# Side-chain changes in a minibinder against a Bacillaceae phosphoribosyltransferase domain

The target is a phosphoribosyltransferase domain-containing protein from Bacillaceae.

Target sequence: MFNRSVYHYNPLLQEMITKWKYRGDYHICQSFEEAVEAAFKQYFVKTHPDAILVPIPLSAERLQERAFNQARVLADLLPYQSANALKRIHGEKQAKKTRQERIASVNPFVLEAPIKKNVILIDDIYTTGTTLRHAAKVLKQQGCPKVCSFTLAR

Starting minibinder: SEEDEKEFRQFLKIFRILSKALPKILKAGAKGRISRKKFKEEMEALFELMGDFVKHFFEFLERLMKQ

Every structure and outcome here is a computed prediction, not a laboratory measurement.

## The first helix and its surroundings

The first trial makes I17V in the binder's first helix, where isoleucine touches target Y7, M16, S31, F32 and A35. One would expect this variant to bind more tightly than the starting design, and it becomes the working design. Valine keeps the backbone hydrogen bond to target S31 but packs against only S31 and F32. Since less contact serves better, isoleucine may fit this site awkwardly.

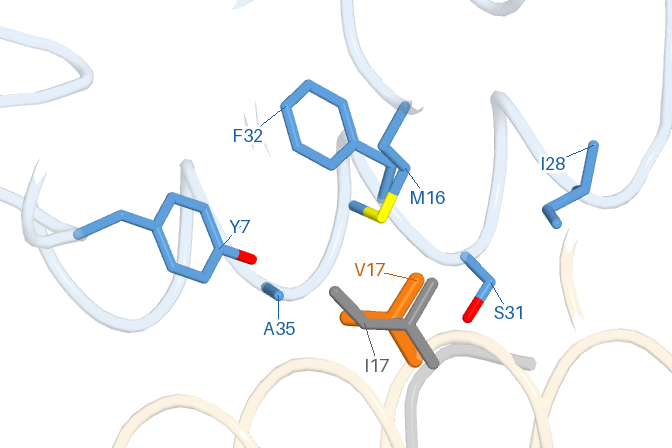
Binder I17V near target M16, S31 and F32, with the old side chain gray, the new one orange and target residues blue. Only one of the repeated predictions is pictured each time, with dashes for its possible hydrogen bonds; a bond that most other predictions lack is treated as absent in the text.

Next comes V17L+L18Y+E42D. Binder V17 rests on target S31 and F32, binder L18 grazes target I28, and binder E42, in the second helix, lies against target Y26 and hydrogen-bonds to H27. Predicted affinity declines, and the mutations are dropped. Leucine and aspartate largely preserve the old contacts, and tyrosine packs against target M16 and I28, but binder K24 loses target S31 and binder A28 loses target H27. The added bulk may displace the first helix.

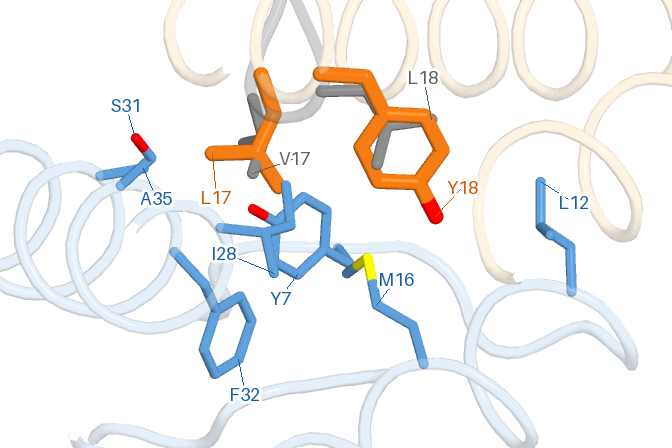
Binder V17L+L18Y near target M16, I28, S31 and F32.

The binder then receives V17Y+K24I+D52Q. Besides the valine on target S31 and F32, this replaces two salt-bridging residues: K24, paired with target E34, and D52, paired with target K19 but close to E15. The predicted outcome is a steep decline in binding, so the working design stands. No reliable bound arrangement emerges; crowding by tyrosine and the loss of charge pairs are both plausible causes.

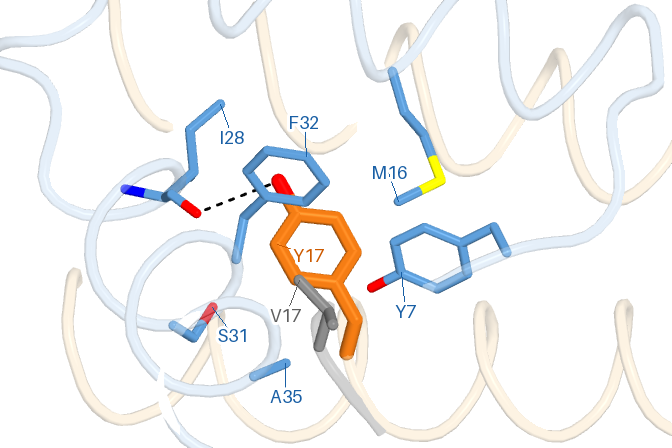
Binder V17Y near target Y7, S31, F32 and A35.

Q10N+K13A+K20S shortens three side chains on the first helix. Binder Q10 packs against target Y7 and H8 and hydrogen-bonds to the target's H8 backbone and N10. Binder K13 touches target Y7 and bonds to the V6 backbone, while binder K20 only brushes target S31. Tighter binding is expected, and all three mutations are carried forward. Asparagine keeps the bond to target H8, alanine still meets Y7, and serine gains a hydrogen bond to S31. Binder I14 now reaches target Y7, and the backbone bond to S31 passes from binder V17 to A21. Together, the shorter side chains may let the helix seat better.

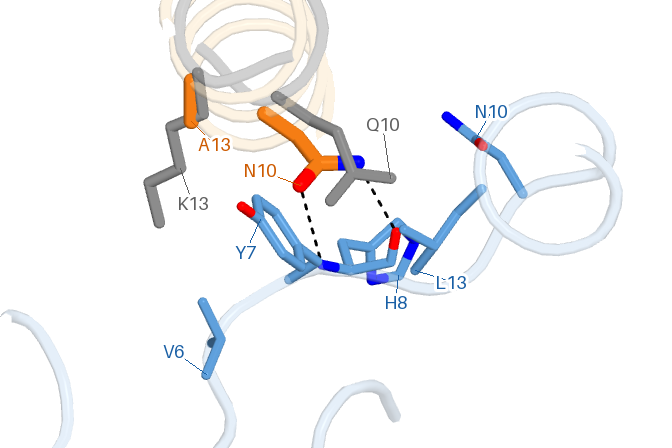
Binder Q10N+K13A near target V6, Y7, H8 and N10.

## The target's D25–I28 segment and its neighbors

A28N+E42S alters two binder residues that touch target H27, with E42 hydrogen-bonding to both its backbone and its side chain. Computed affinity falls sharply, and the pair is discarded. Asparagine scarcely reaches target H27, serine bonds to target D25 instead, and binder K24 and K38 lose some packing. Serine is probably too short to hold the histidine, although the two mutations cannot be separated.

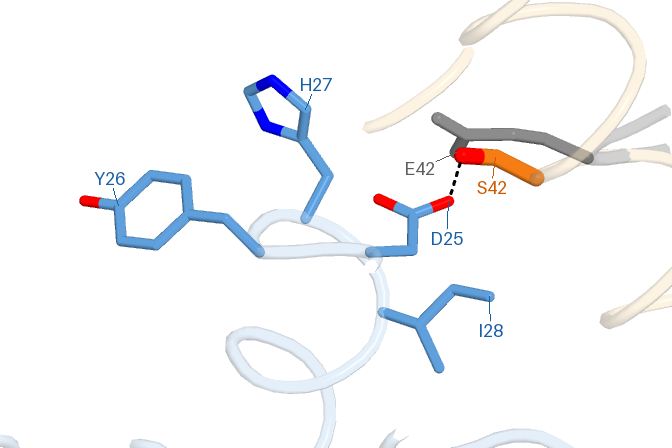
Binder E42S near target D25, Y26 and H27.

The next change is L18E+H56F, where the leucine lightly touches target I28 and the histidine lies on target P11 and L12. Modelled binding is far weaker, and neither mutation is kept. The variant cannot be placed on the target with confidence. A charge beside a hydrophobic patch may be costly, and phenylalanine may also be a poor substitute for the more polar histidine.

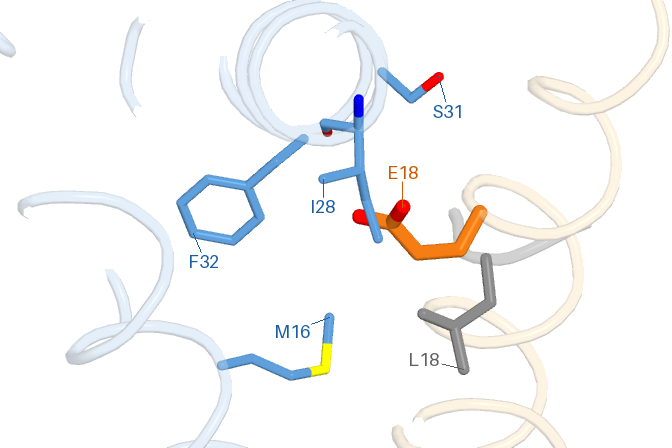
Binder L18E, laid onto the earlier design's pose, near target M16, I28 and F32.

V17M+K38R replaces the valine, now touching target M16, S31 and F32, and a second-helix lysine that pairs with target D25 and leans on Y26. One would expect this variant to bind more tightly, and it becomes the working design. Methionine adds target I28 and A35 to the valine's contacts. Arginine retains the lysine's interactions while also packing against target D25 and hydrogen-bonding to its backbone. Either the flexible hydrophobic chain or the richer hydrogen bonding could account for the gain.

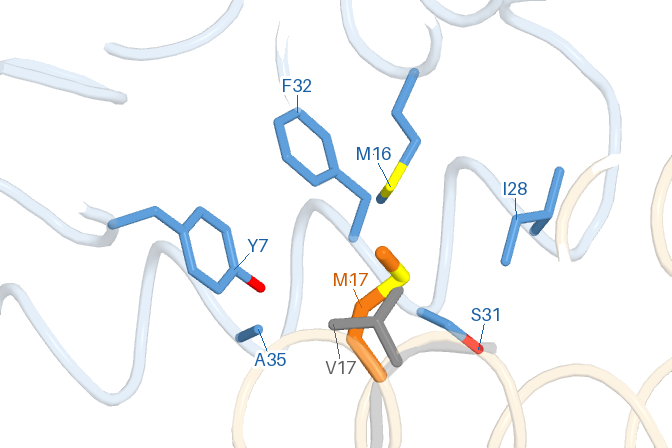
Binder V17M near target M16, I28, S31, F32 and A35.

## The second helix and adjoining contacts

F53A removes an aromatic ring that rests on target L12. Predicted affinity holds steady, and the working design keeps F53. Alanine still touches the same leucine, which suggests that the ring contributes little here.

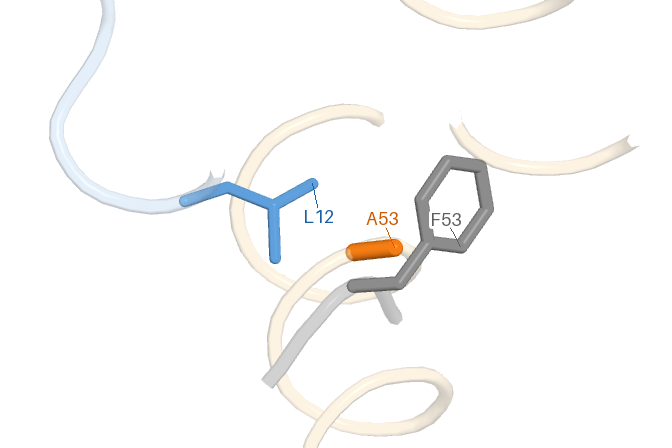
Binder F53A beside target L12.

In M17V+D52V+V54A, the methionine spans the patch around target M16 and F32, the aspartate sits near the like charge of target E15, and binder V54 has no lasting target contact. The computed outcome is essentially no change, and the variant is not adopted. Binder V17 touches only target S31 and F32, but binder V52 packs against target E15 and M16, and binder K55 gains a salt bridge to E15. Relief of charge repulsion may offset the lost methionine packing.

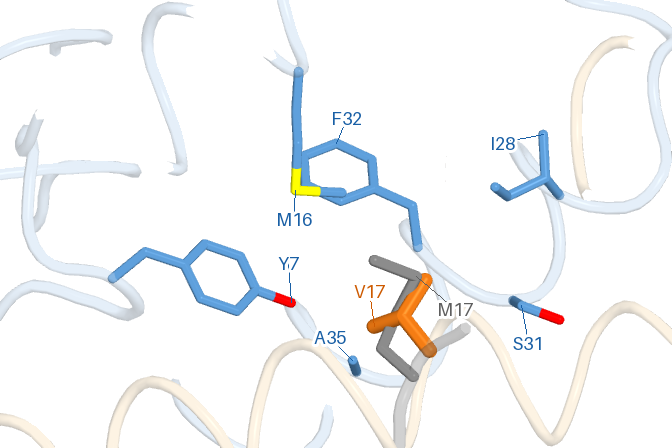
Binder M17V near target M16, I28, S31 and F32.

E41W+E42I+A45K changes the binder surface facing target Y26. Binder E41 skims that tyrosine and target R23, binder A45 packs against it, and binder E42 touches it while bonding to target H27. Much weaker binding is expected, and the working design is unchanged. No dependable complex is predicted. Isoleucine cannot supply the glutamate's hydrogen bonds, and the two larger residues may crowd the target loop.

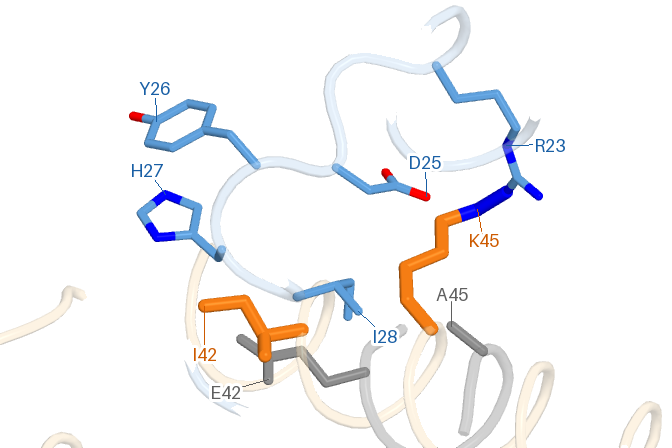
Binder E42I+A45K near target R23, D25, Y26 and H27.

R38F replaces the arginine that packs against target D25 and Y26 and holds D25 through a salt bridge and a backbone hydrogen bond. Modelled affinity declines, so arginine stays. Phenylalanine preserves the packing but makes neither polar interaction. New contacts elsewhere, including a bond from binder E42 to the backbone of target I28, do not compensate, suggesting that the aspartate favors a positively charged partner.

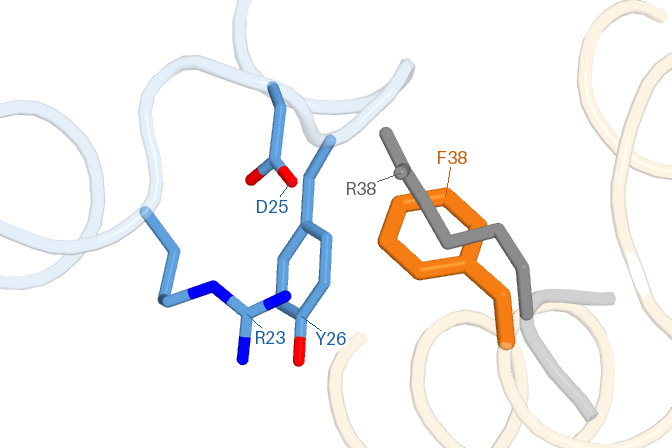
Binder R38F near target R23, D25 and Y26.

The binder next receives K40R+L46A. Its K40 has no persistent target contact, and its L46 only just reaches target I28. The prediction is a decline in binding, and both mutations are set aside. Neither new residue engages the target steadily; binder M17 loses target M16, while binder H56 gains a hydrogen bond to target E15. These contacts give no clear explanation, though the leucine may help support the binder's own helices.

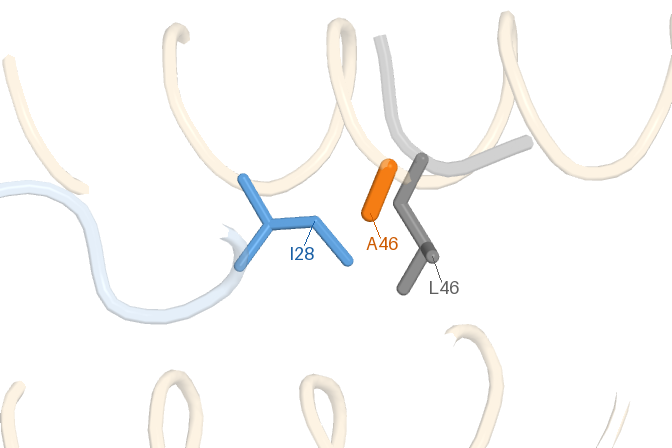
Binder L46A beside target I28.

## The surface around target Y7, M16 and F32

N10Q+M17I restores two starting residues. The asparagine lies against target Y7 and H8, and the methionine against target M16, I28, S31, F32 and A35. One would expect weaker binding than with the working design, which is retained. Glutamine reproduces the asparagine's contacts, but isoleucine misses target I28. Binder A13 and I14 also lose target Y7, and binder K24 loses target Q30, a pattern that suggests a shift of the first helix.

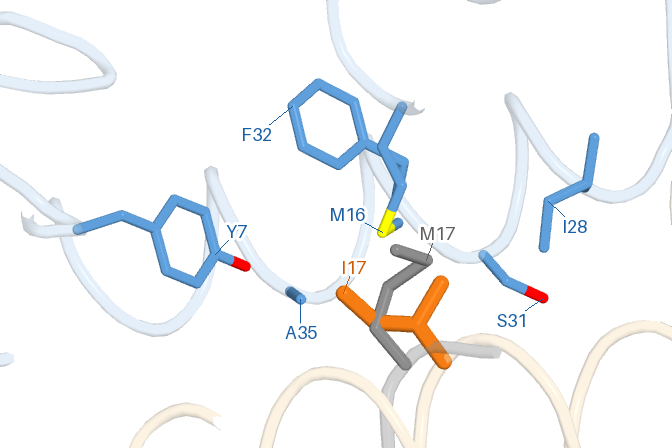
Binder M17I near target Y7, M16, I28 and F32.

L18V shortens a side chain that packs against target I28. Computed affinity stays about the same, and L18 remains in the working design. Valine maintains the contact, so a smaller hydrophobic residue appears sufficient.

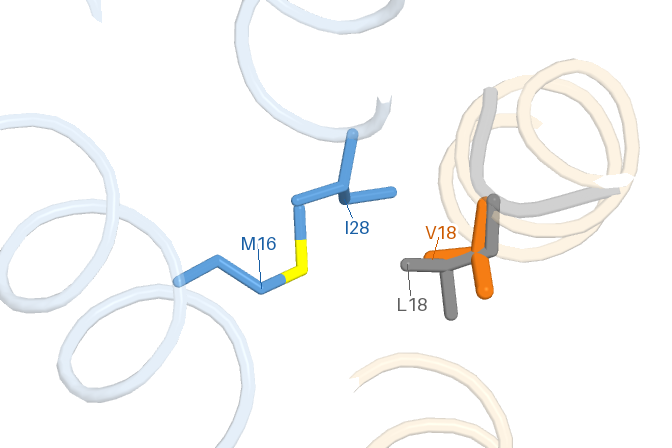
Binder L18V near target M16 and I28.

M17I is then made alone, exchanging the methionine that touches target M16, I28, S31, F32 and A35. The predicted outcome is a large decline in binding, and methionine is kept. Isoleucine trades target I28 for Y7, while binder I14, L18 and K24 lose target Y7, I28 and Q30, respectively. As in the first trial, its particular shape seems ill suited to the site. The contacts do not clearly explain why the loss is greater without N10Q.

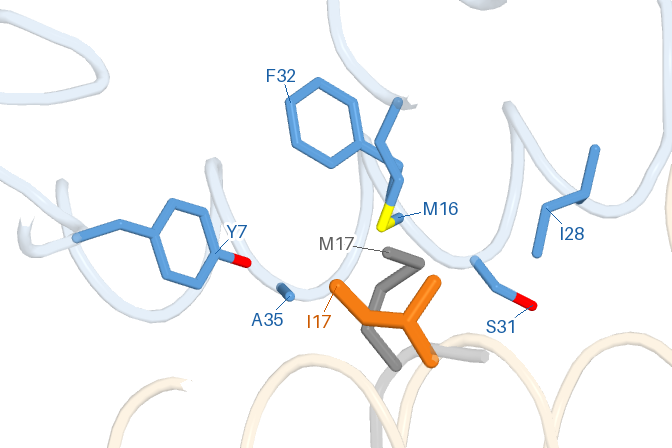
Binder M17I near target Y7, I28, S31 and A35.

F11L+M17I+E42M replaces that same methionine together with binder F11, which grazes target N10, and binder E42, the hydrogen-bonding partner of target H27. This variant is expected to bind far more weakly and is discarded. Its position on the target is uncertain. M17I is already unfavorable alone, and losing the glutamate's bonds probably adds to the cost; the effect of F11L is unknown.

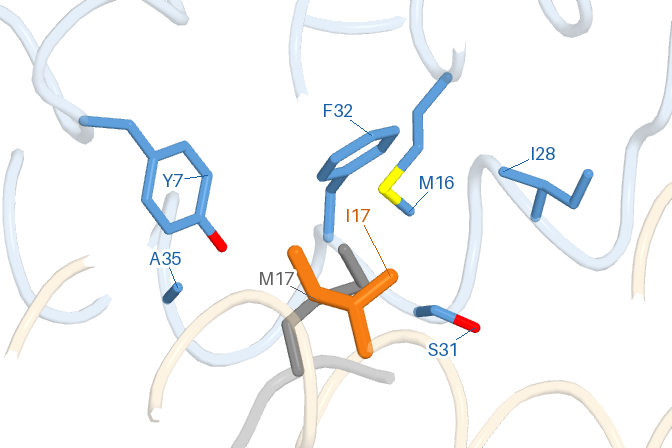
Binder M17I near target M16, I28, F32 and A35.

A13V enlarges the alanine that sits against target Y7. Predicted affinity drops steeply, and alanine is retained. Valine still touches the tyrosine, so the contacts do not explain the loss. Because the longer lysine also occupied this position in a bound model, the cause may be valine's branching close to the backbone, which helices accommodate poorly.

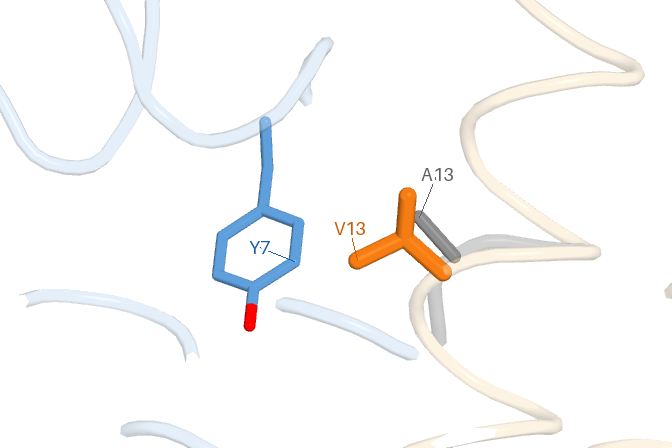
Binder A13V beside target Y7.

## The interface as a whole

The best design is the one established by V17M+K38R. It differs from the start by Q10N+K13A+I17M+K20S+K38R and is predicted to bind far more tightly, with a confidently modelled interface.

Final minibinder: SEEDEKEFRNFLAIFRMLSSALPKILKAGAKGRISRKRFKEEMEALFELMGDFVKHFFEFLERLMKQ

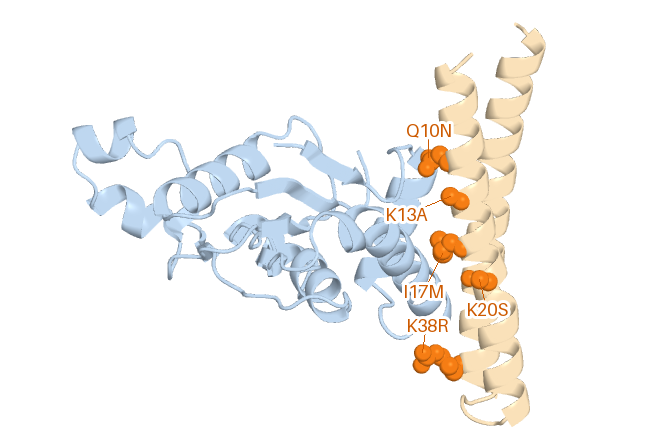
The final complex, with the target pale blue, the binder pale orange and side chains that differ from the start as orange spheres.

On the first helix, the predictions favor a flexible hydrophobic residue at binder position 17, where methionine spans target M16, I28, S31, F32 and A35. They also favor, as a group, short side chains at binder positions 10, 13 and 20: asparagine bonding to the target H8 backbone, alanine against Y7 and serine bonding to S31. Binder I14 and a leucine or valine at 18 extend the hydrophobic surface, and binder K24 pairs with target E34.

On the second helix, the favored design meets the target's D25–H27 loop with charged side chains: arginine at binder position 38 for target D25, and a carboxylate at 42 for target H27. Every variant lacking that carboxylate is predicted to bind far more weakly, although each carries other mutations. Binder position 53 is more permissive, accepting alanine in place of its ring.

The predictions argue most directly against isoleucine at binder position 17, valine at 13 and phenylalanine at 38. Combined mutations suggest further caution with tyrosine at 17, charge or bulk at 18, large residues at 41 and 45, and truncation of the leucine at 46.